# Nanobody substitutions against an ArsR-family regulator

The target was an ArsR-family DNA-binding transcriptional regulator from Streptosporangiales.

Target sequence: MVTGRTFEALAHERRRQVLRILRTHDQLSAGEIAAHLSISRPTLSGHLNVLKDADLIVGERDGTTIWYRLNTSVMEDVLYLVFDLMSKEHTAVTRVEPLPCDRGASVPEAV

Starting nanobody, numbered sequentially along the chain: QVQLQESGGGLVQAGGSLRLSCAASGNSISKLLIGWYRQAPGKEREFVAAIFTRGGTFYADSVKGRFTISRDNAKNTVYLQMNSLKPEDTAVYYCASLIRDYWGQGTQVTVSS

The two are predicted to dock like this:
């Protein structure tokens, strides 16, 4: 479910960078994400918490490692909202419980 | 690993129709937000249509009323029905998963005047 917290989480460049790399990798550990972004683990940890609290990412423990991946349902809901806002015409969709990355994500133009 | 494969492209005269198919493997198409994009020579890739997992559809203004996106879960395939084709619709058409970065290889559509 998209909320104001969702957009607040998206407002930070580092958090958008985290989301971008998770579009092209199935899942990554915190160490791998930190390496990709060249930032410290403590700095990343704060960003990961904001993203988790906003439901944009999901952490799954496997042994001693937490693996992070996109929450595809919430990401889809964000895209739907943008499409709907930009559309002169839109198809109403019955929402059900939550469902299961160029070049930067391009937001389709619905002009 | 999800793979998308387009088919159905070809040469057609203006006013004609084509149906493009986007077949998925490695995941159920019902779990993917699928979009169609197109790229004409010398132009940037542009959005054409999308179908959301929950059934919502969106179209670029240039194709509204002429193109229809649909999904057949039994065939694990998303379709783009293209009617009333114009020379301006000439492009390589790609299907893609919009949330995760999965792309097909593209299929050529050529509309002769």
């Amino acid at each position: 479910m998209v909320t104001g917290r969702t957009f607040e989480a998206l407002a930070h460049e580092r958090r958008r960078q985290v989301l971008r790399i998770l579009r092209t990798h199935d899942q990554l550990s915190a160490g791998e994400i930190a390496a990709h972004l060249s930032i410290s683990r403590p700095t990343l940890s704060g960003h990961l918490n904001v993203l988790k609290d906003a439901d944009l990412i999901v952490g799954e423990r496997d042994g001693t490692t937490i693996w992070y991946r996109l929450n595809t349902s919430v990401m889809e809901d964000v895209l739907y909202l943008v499409f709907d806002l930009m559309s002169k015409e839109h198809t109403a969709v019955t929402r059900v419980e939550p469902l299961p990355c160029d070049r930067g994500a391009s937001v389709p133009e619905a002009v | 690993q999800v793979q998308l494969q387009e088919s159905g492209g070809g040469l057609v005269q203006a006013g004609g129709s084509l149906r493009l198919s986007c077949a998925a493997s490695g995941n159920s198409i019902s779990k993917l937000l699928i979009g169609w994009y197109r790229q004409a020579p010398g132009k940037e890739r542009e959005f054409v249509a999308a179908i959301f997992t929950r059934g919502g559809t969106f179209y670029a203004d240039s194709v509204k009323g002429r193109f229809t996106i649909s999904r057949d879960n039994a065939k694990n395939t998303v379709y783009l029905q293209m009617n009333s084709l114009k020379p301006e619709d000439t492009a390589v058409y790609y299907c893609a998963s919009l949330i995760r970065d999965y792309w097909g290889q593209g299929t050529q559509v050529t509309v002769s005047s």

All structures and binding changes were computed predictions, not laboratory measurements.

## CDR2 and CDR3 against the target's helices

The first mutant, Phe58 to Trp with Arg100 to His, was a poorer predicted binder and had no reliable pose. In the parent, Phe58 lay against the target's Tyr80, Phe83 and Asp84, and Arg100 formed a salt bridge with its Asp26. Extra bulk at 58 or lost charge at 100 could have been responsible.

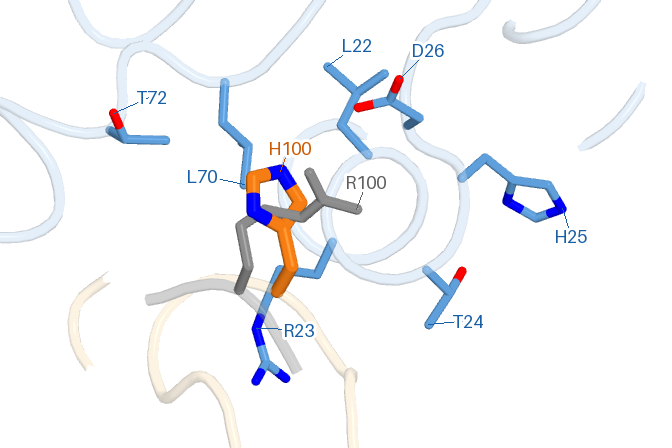
Arg100 to His near target Arg23 and Asp26, with the old side chain gray, the new one orange and target residues blue. In every panel, a dashed line is a polar contact in that particular model; only those that persist from model to model count as bonds in the text.

With Phe52 to Glu and Asp101 to Glu, the modelled interface deteriorated sharply, leaving the placement uncertain. Asp101 had made a main-chain hydrogen bond with target Arg23, and Phe52 had covered target Glu76, Leu79, Tyr80 and Phe83. A carboxylate probably suited that largely hydrophobic patch badly.

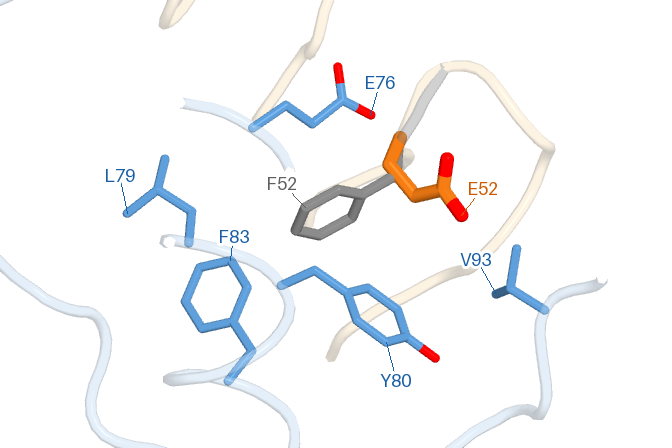
Phe52 to Glu, overlaid on the parent's pose, with target Glu76, Leu79, Tyr80 and Phe83.

Thr53 to Tyr alone was predicted to be strongly deleterious. The threonine had rested on target Glu76, hydrogen bonding through both backbone and side chain. No dependable pose emerged, but a large ring presumably could not reproduce that close fit.

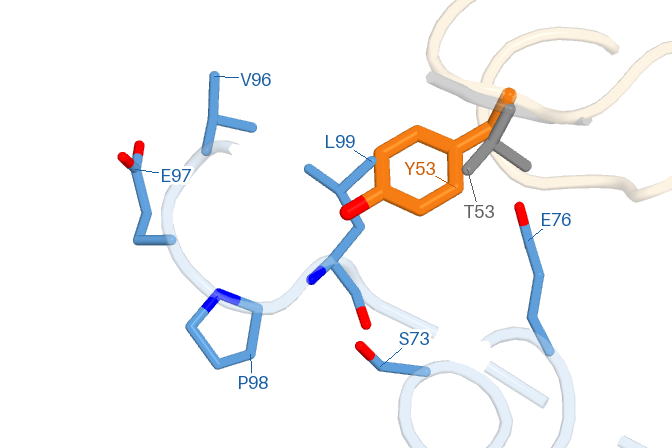
Thr53 to Tyr, overlaid on the parent's pose, near target Ser73 and Glu76.

Combining Phe52 to Met with Arg100 to Thr gave a much poorer predicted binder, again without a trustworthy pose. The pair removed both the ring on the target's hydrophobic patch and the charge facing its Asp26, so the costs could not be separated.

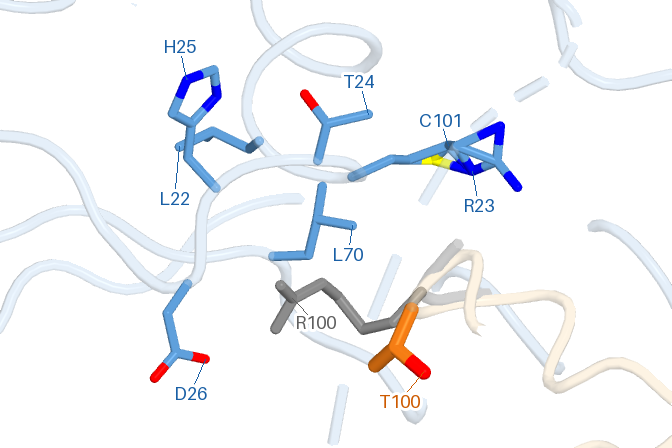
Arg100 to Thr, overlaid on the parent's pose, near target Arg23 and Asp26.

The modelled interface improved with Thr57 to Ile and Leu98 to Met, and this mutant became the parent. Met98 kept leucine's contacts with target Arg23 and Leu79 and also reached Phe83, plausibly through its longer side chain. Position 57, previously without a steady partner, made a main-chain hydrogen bond with target Val96. The pose shifted, bringing binder Phe58 and Tyr59 against target Arg95 and Val96.

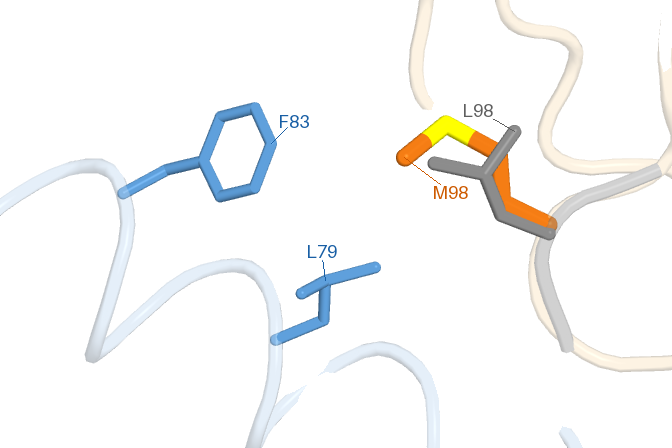
Leu98 to Met, with the old binder overlaid on the new pose, beside target Leu79 and Phe83.

## CDR2 around positions 52 to 57

Arg54 to Lys was predicted to be neutral and was not kept. The salt bridge with target Asp77 dwindled to a glancing contact. In the shifted pose, binder Phe58 left target Arg95, while binder Asp61 paired with target Lys88, perhaps compensating.

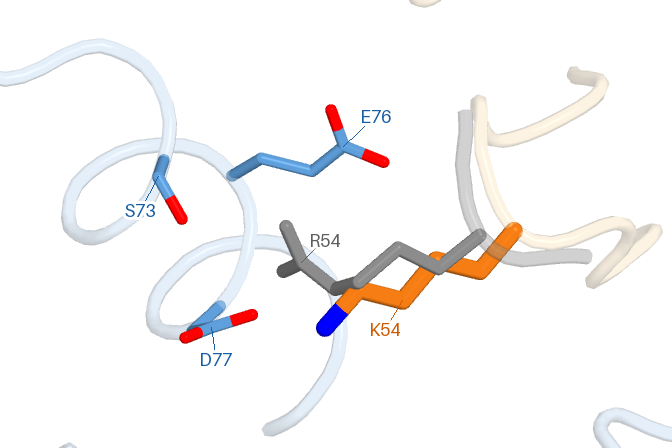
Arg54 to Lys near target Ser73, Glu76 and Asp77.

The mutant carrying Arg54 to Phe and Gly56 to Ala was a far poorer predicted binder and could not be placed reliably. Gly56 had only grazed target Tyr80 and Pro98. Phenylalanine removed the positive charge beside target Asp77, a possible cause that this pair did not isolate.

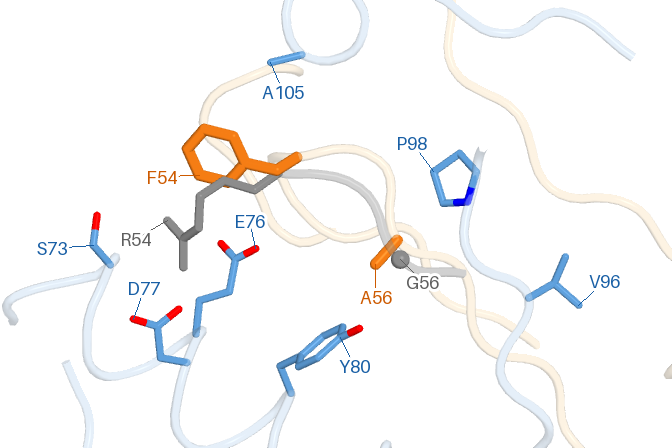
Arg54 to Phe and Gly56 to Ala, overlaid on the parent's pose, near target Asp77 and Tyr80.

Phe52 to Thr together with Ile57 to Phe was predicted to be highly deleterious, and the pose was unresolved. Threonine was probably too small to cover the target's Leu79, Tyr80 and Phe83, although a ring at 57 might also have disturbed the backbone pairing with its Val96.

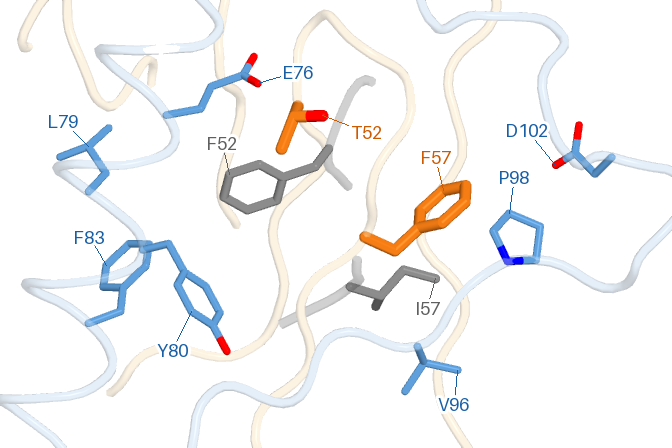
Ile57 to Phe and Phe52 to Thr with target Leu79, Tyr80, Phe83 and Val96.

## CDR3 and CDR1

Tyr102 to Asn left predicted binding essentially unchanged, and the parent was retained. Neither side chain touched the target steadily. As the pose moved, binder Arg100 gained a hydrogen bond to the backbone of target Leu22, while binder Phe58, Tyr59 and Asp101 each lost a contact.

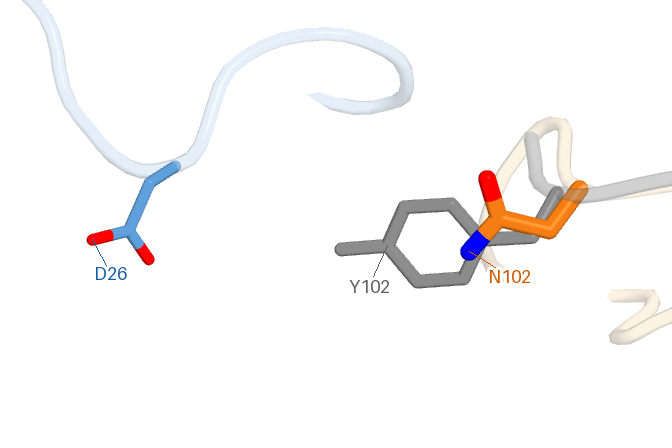
Tyr102 to Asn with target Asp26.

Gly56 to Ala with Arg100 to Tyr produced a better predicted binder, which became the parent. Alanine's methyl group settled on target Tyr80. Tyr100 gave up the salt bridge with target Asp26 but lay against Arg23, Leu70 and Thr72 and hydrogen bonded to the Leu70 backbone. These gains apparently outweighed losing the bridge and, as the pose shifted, the packing on target Arg95 and Val96. Neither substitution was tested alone.

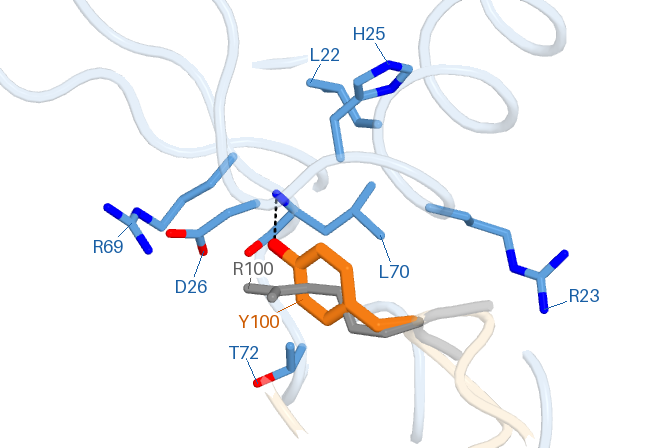
Arg100 to Tyr among target Arg23, Asp26, Leu70 and Thr72.

In CDR1, Leu33 to Val was predicted to be beneficial and was carried forward. Both residues packed against target Glu76, so the contacts did not explain the gain. The pose shifted, and the shorter side chain may have allowed a better fit.

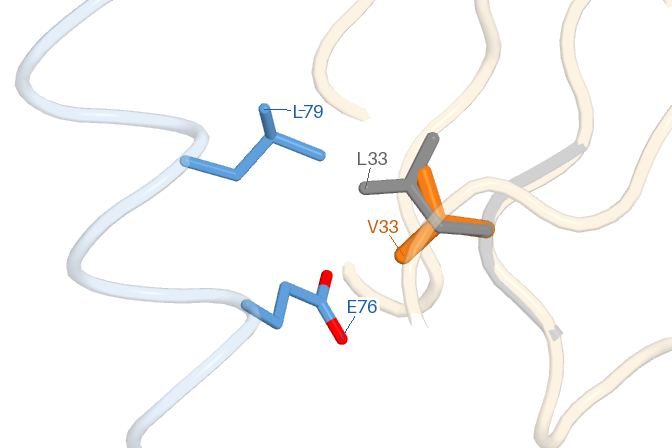
Leu33 to Val, with the old binder overlaid on the new pose, beside target Glu76 and Leu79.

## The helical patch and its surroundings

The modelled interface deteriorated greatly with Phe52 to Tyr and Ile57 to Val. Tyr52 touched the same target residues as phenylalanine. Ile57 had by now only brushed the target's loop from Ala92 to Val96, and valine made no steady contact. Binder Ala56 left target Tyr80, Phe58 left target Asp84, and Tyr100 lost a hydrogen bond to the target's Asp26 backbone. The added hydroxyl may have forced this shift, though Val57 could have contributed.

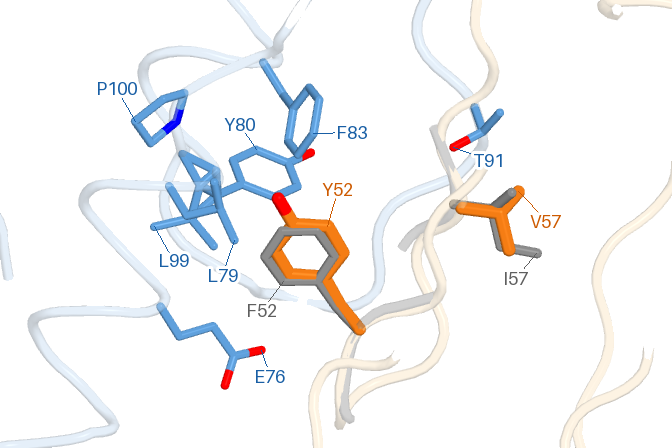
Phe52 to Tyr and Ile57 to Val, with the old binder overlaid on the new pose, near target Leu79, Tyr80 and Phe83.

Val33 to Ala plus Ile57 to Thr made a poorer predicted binder. Ala33 still met target Glu76, and Thr57 just reached target Thr94. The losses appeared in CDR3, which gave up hydrogen bonds to target Arg23 and Asp26 and packing on Thr72, suggesting that the smaller side chains changed how the whole nanobody sat.

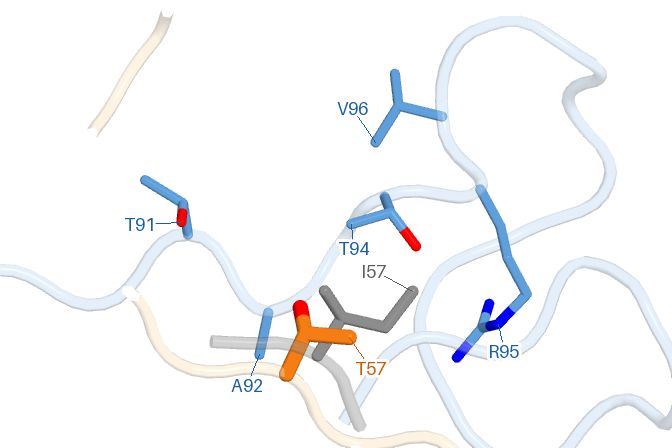
Ile57 to Thr beside target Ala92, Thr94 and Val96.

On its own, Met98 to Val was predicted to be deleterious. Valine kept the backbone hydrogen bond to target Arg23 and the packing on Leu79 but fell short of Phe83, and binder Ile99 lost contact with target Glu76. This supported the idea that methionine's reach mattered.

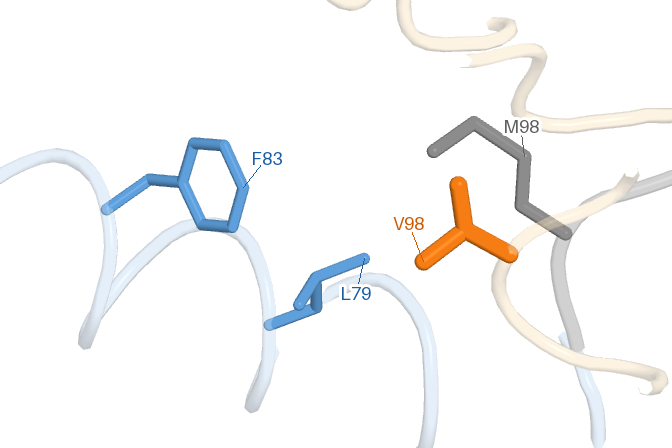
Met98 to Val beside target Leu79 and Phe83.

When Met98 to Ile was paired with Tyr100 to Val, the modelled interface deteriorated. Like leucine and valine, isoleucine missed target Phe83. Tyr100 had spread across target Leu22, Arg23, Asp26, Leu70 and Thr72, hydrogen bonding to the Asp26 and Leu70 backbones, whereas Val100 only skimmed the site. Both losses probably counted.

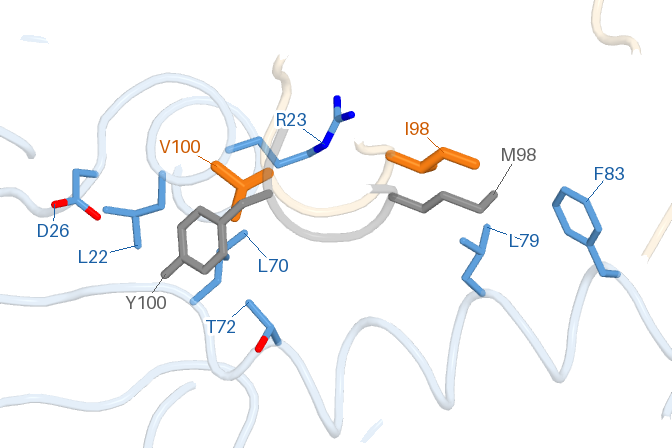
Tyr100 to Val and Met98 to Ile with target Arg23, Leu70, Thr72, Leu79 and Phe83.

Thr53 to Glu with Tyr100 to Lys yielded a much poorer predicted binder. Glu53 kept the backbone hydrogen bond to target Glu76 but lost the side-chain one and brought two negative charges together, a likely penalty. Lys100 hydrogen bonded to the backbones of target Leu22 and His25 and still packed on Arg23 and Thr72, but lost tyrosine's hold on Asp26 and Leu70.

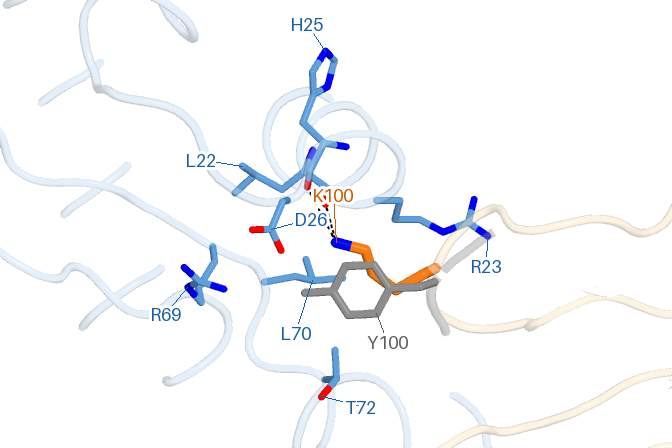
Tyr100 to Lys among target Leu22, Arg23, His25, Leu70 and Thr72.

## The tip of CDR2

Arg54 to Ala and Gly55 to Lys were together predicted to be severely deleterious, with no credible pose. In the parent, Arg54 had only lightly touched target Glu76 and Asp77, and Gly55 had grazed target Val96. Such slight contacts did not explain the drop; lost charge near the acids or strain in the loop might have.

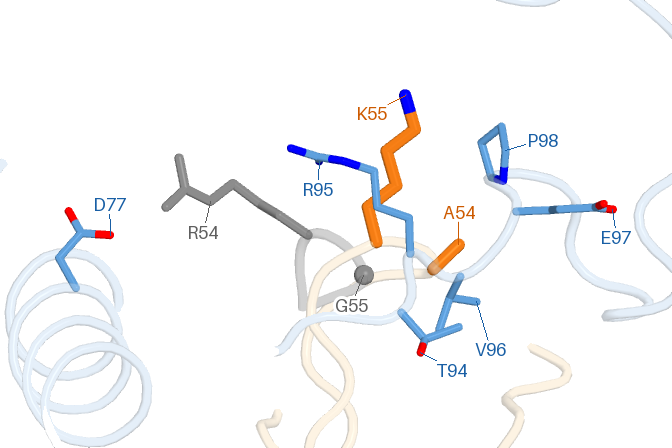
Arg54 to Ala and Gly55 to Lys, overlaid on the parent's pose, near target Asp77 and Val96.

Gly55 to Ser was predicted to be neutral and was not adopted. The pose shifted, exchanging a faint contact with target Val96 for similarly faint ones with Thr94 and Arg95. Glycine therefore seemed not to be essential here.

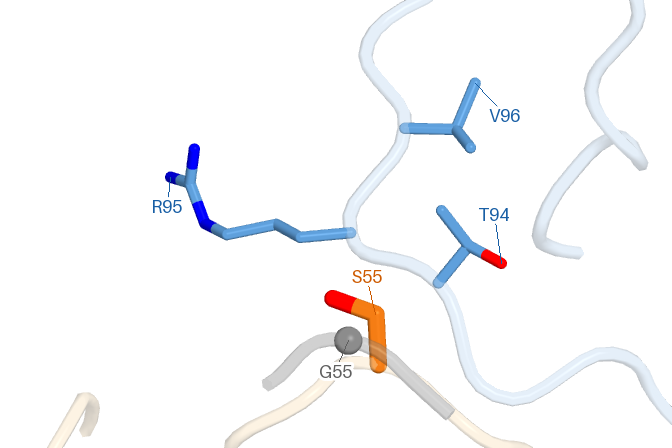
Gly55 to Ser near target Thr94, Arg95 and Val96.

## What the target wants from a binder

The best design carried Leu33 to Val, Gly56 to Ala, Thr57 to Ile, Leu98 to Met and Arg100 to Tyr. It was a far better predicted binder than the starting nanobody, with a moderately confident modelled interface.

Best design: QVQLQESGGGLVQAGGSLRLSCAASGNSISKLVIGWYRQAPGKEREFVAAIFTRGAIFYADSVKGRFTISRDNAKNTVYLQMNSLKPEDTAVYYCASMIYDYWGQGTQVTVSS

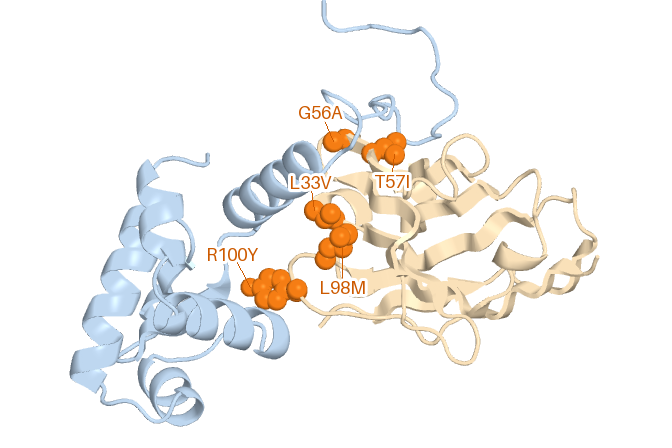
The whole complex, with the target pale blue, the binder pale orange and side chains that differ from the start as orange spheres.

The predictions favored hydrophobic coverage of the target's Leu79, Tyr80 and Phe83, shared among binder Phe47, Phe52, Ala56, Phe58, Met98 and Ile99. Every mutant replacing Phe52 fared much worse, although each carried a second substitution. Position 98 favored methionine, which reached Phe83 where branched side chains did not. Target Glu76 was best met by a small hydrogen-bonding threonine at binder position 53 and a compact valine at 33.

At the other end of the site, the predictions favored CDR3 backbone hydrogen bonds to target Arg23, a salt bridge from binder Asp101 to that arginine, and tyrosine at 100, offering both a broad ring and hydrogen bonding. Binder Asp61 added a salt bridge with target Lys88. Isoleucine at 57 and a positive charge at 54 were tentative preferences, inferred from paired substitutions.

The predictions argued against bulk or negative charge at 53, replacing the ring at 52, and shortening the side chains at 98 and 100.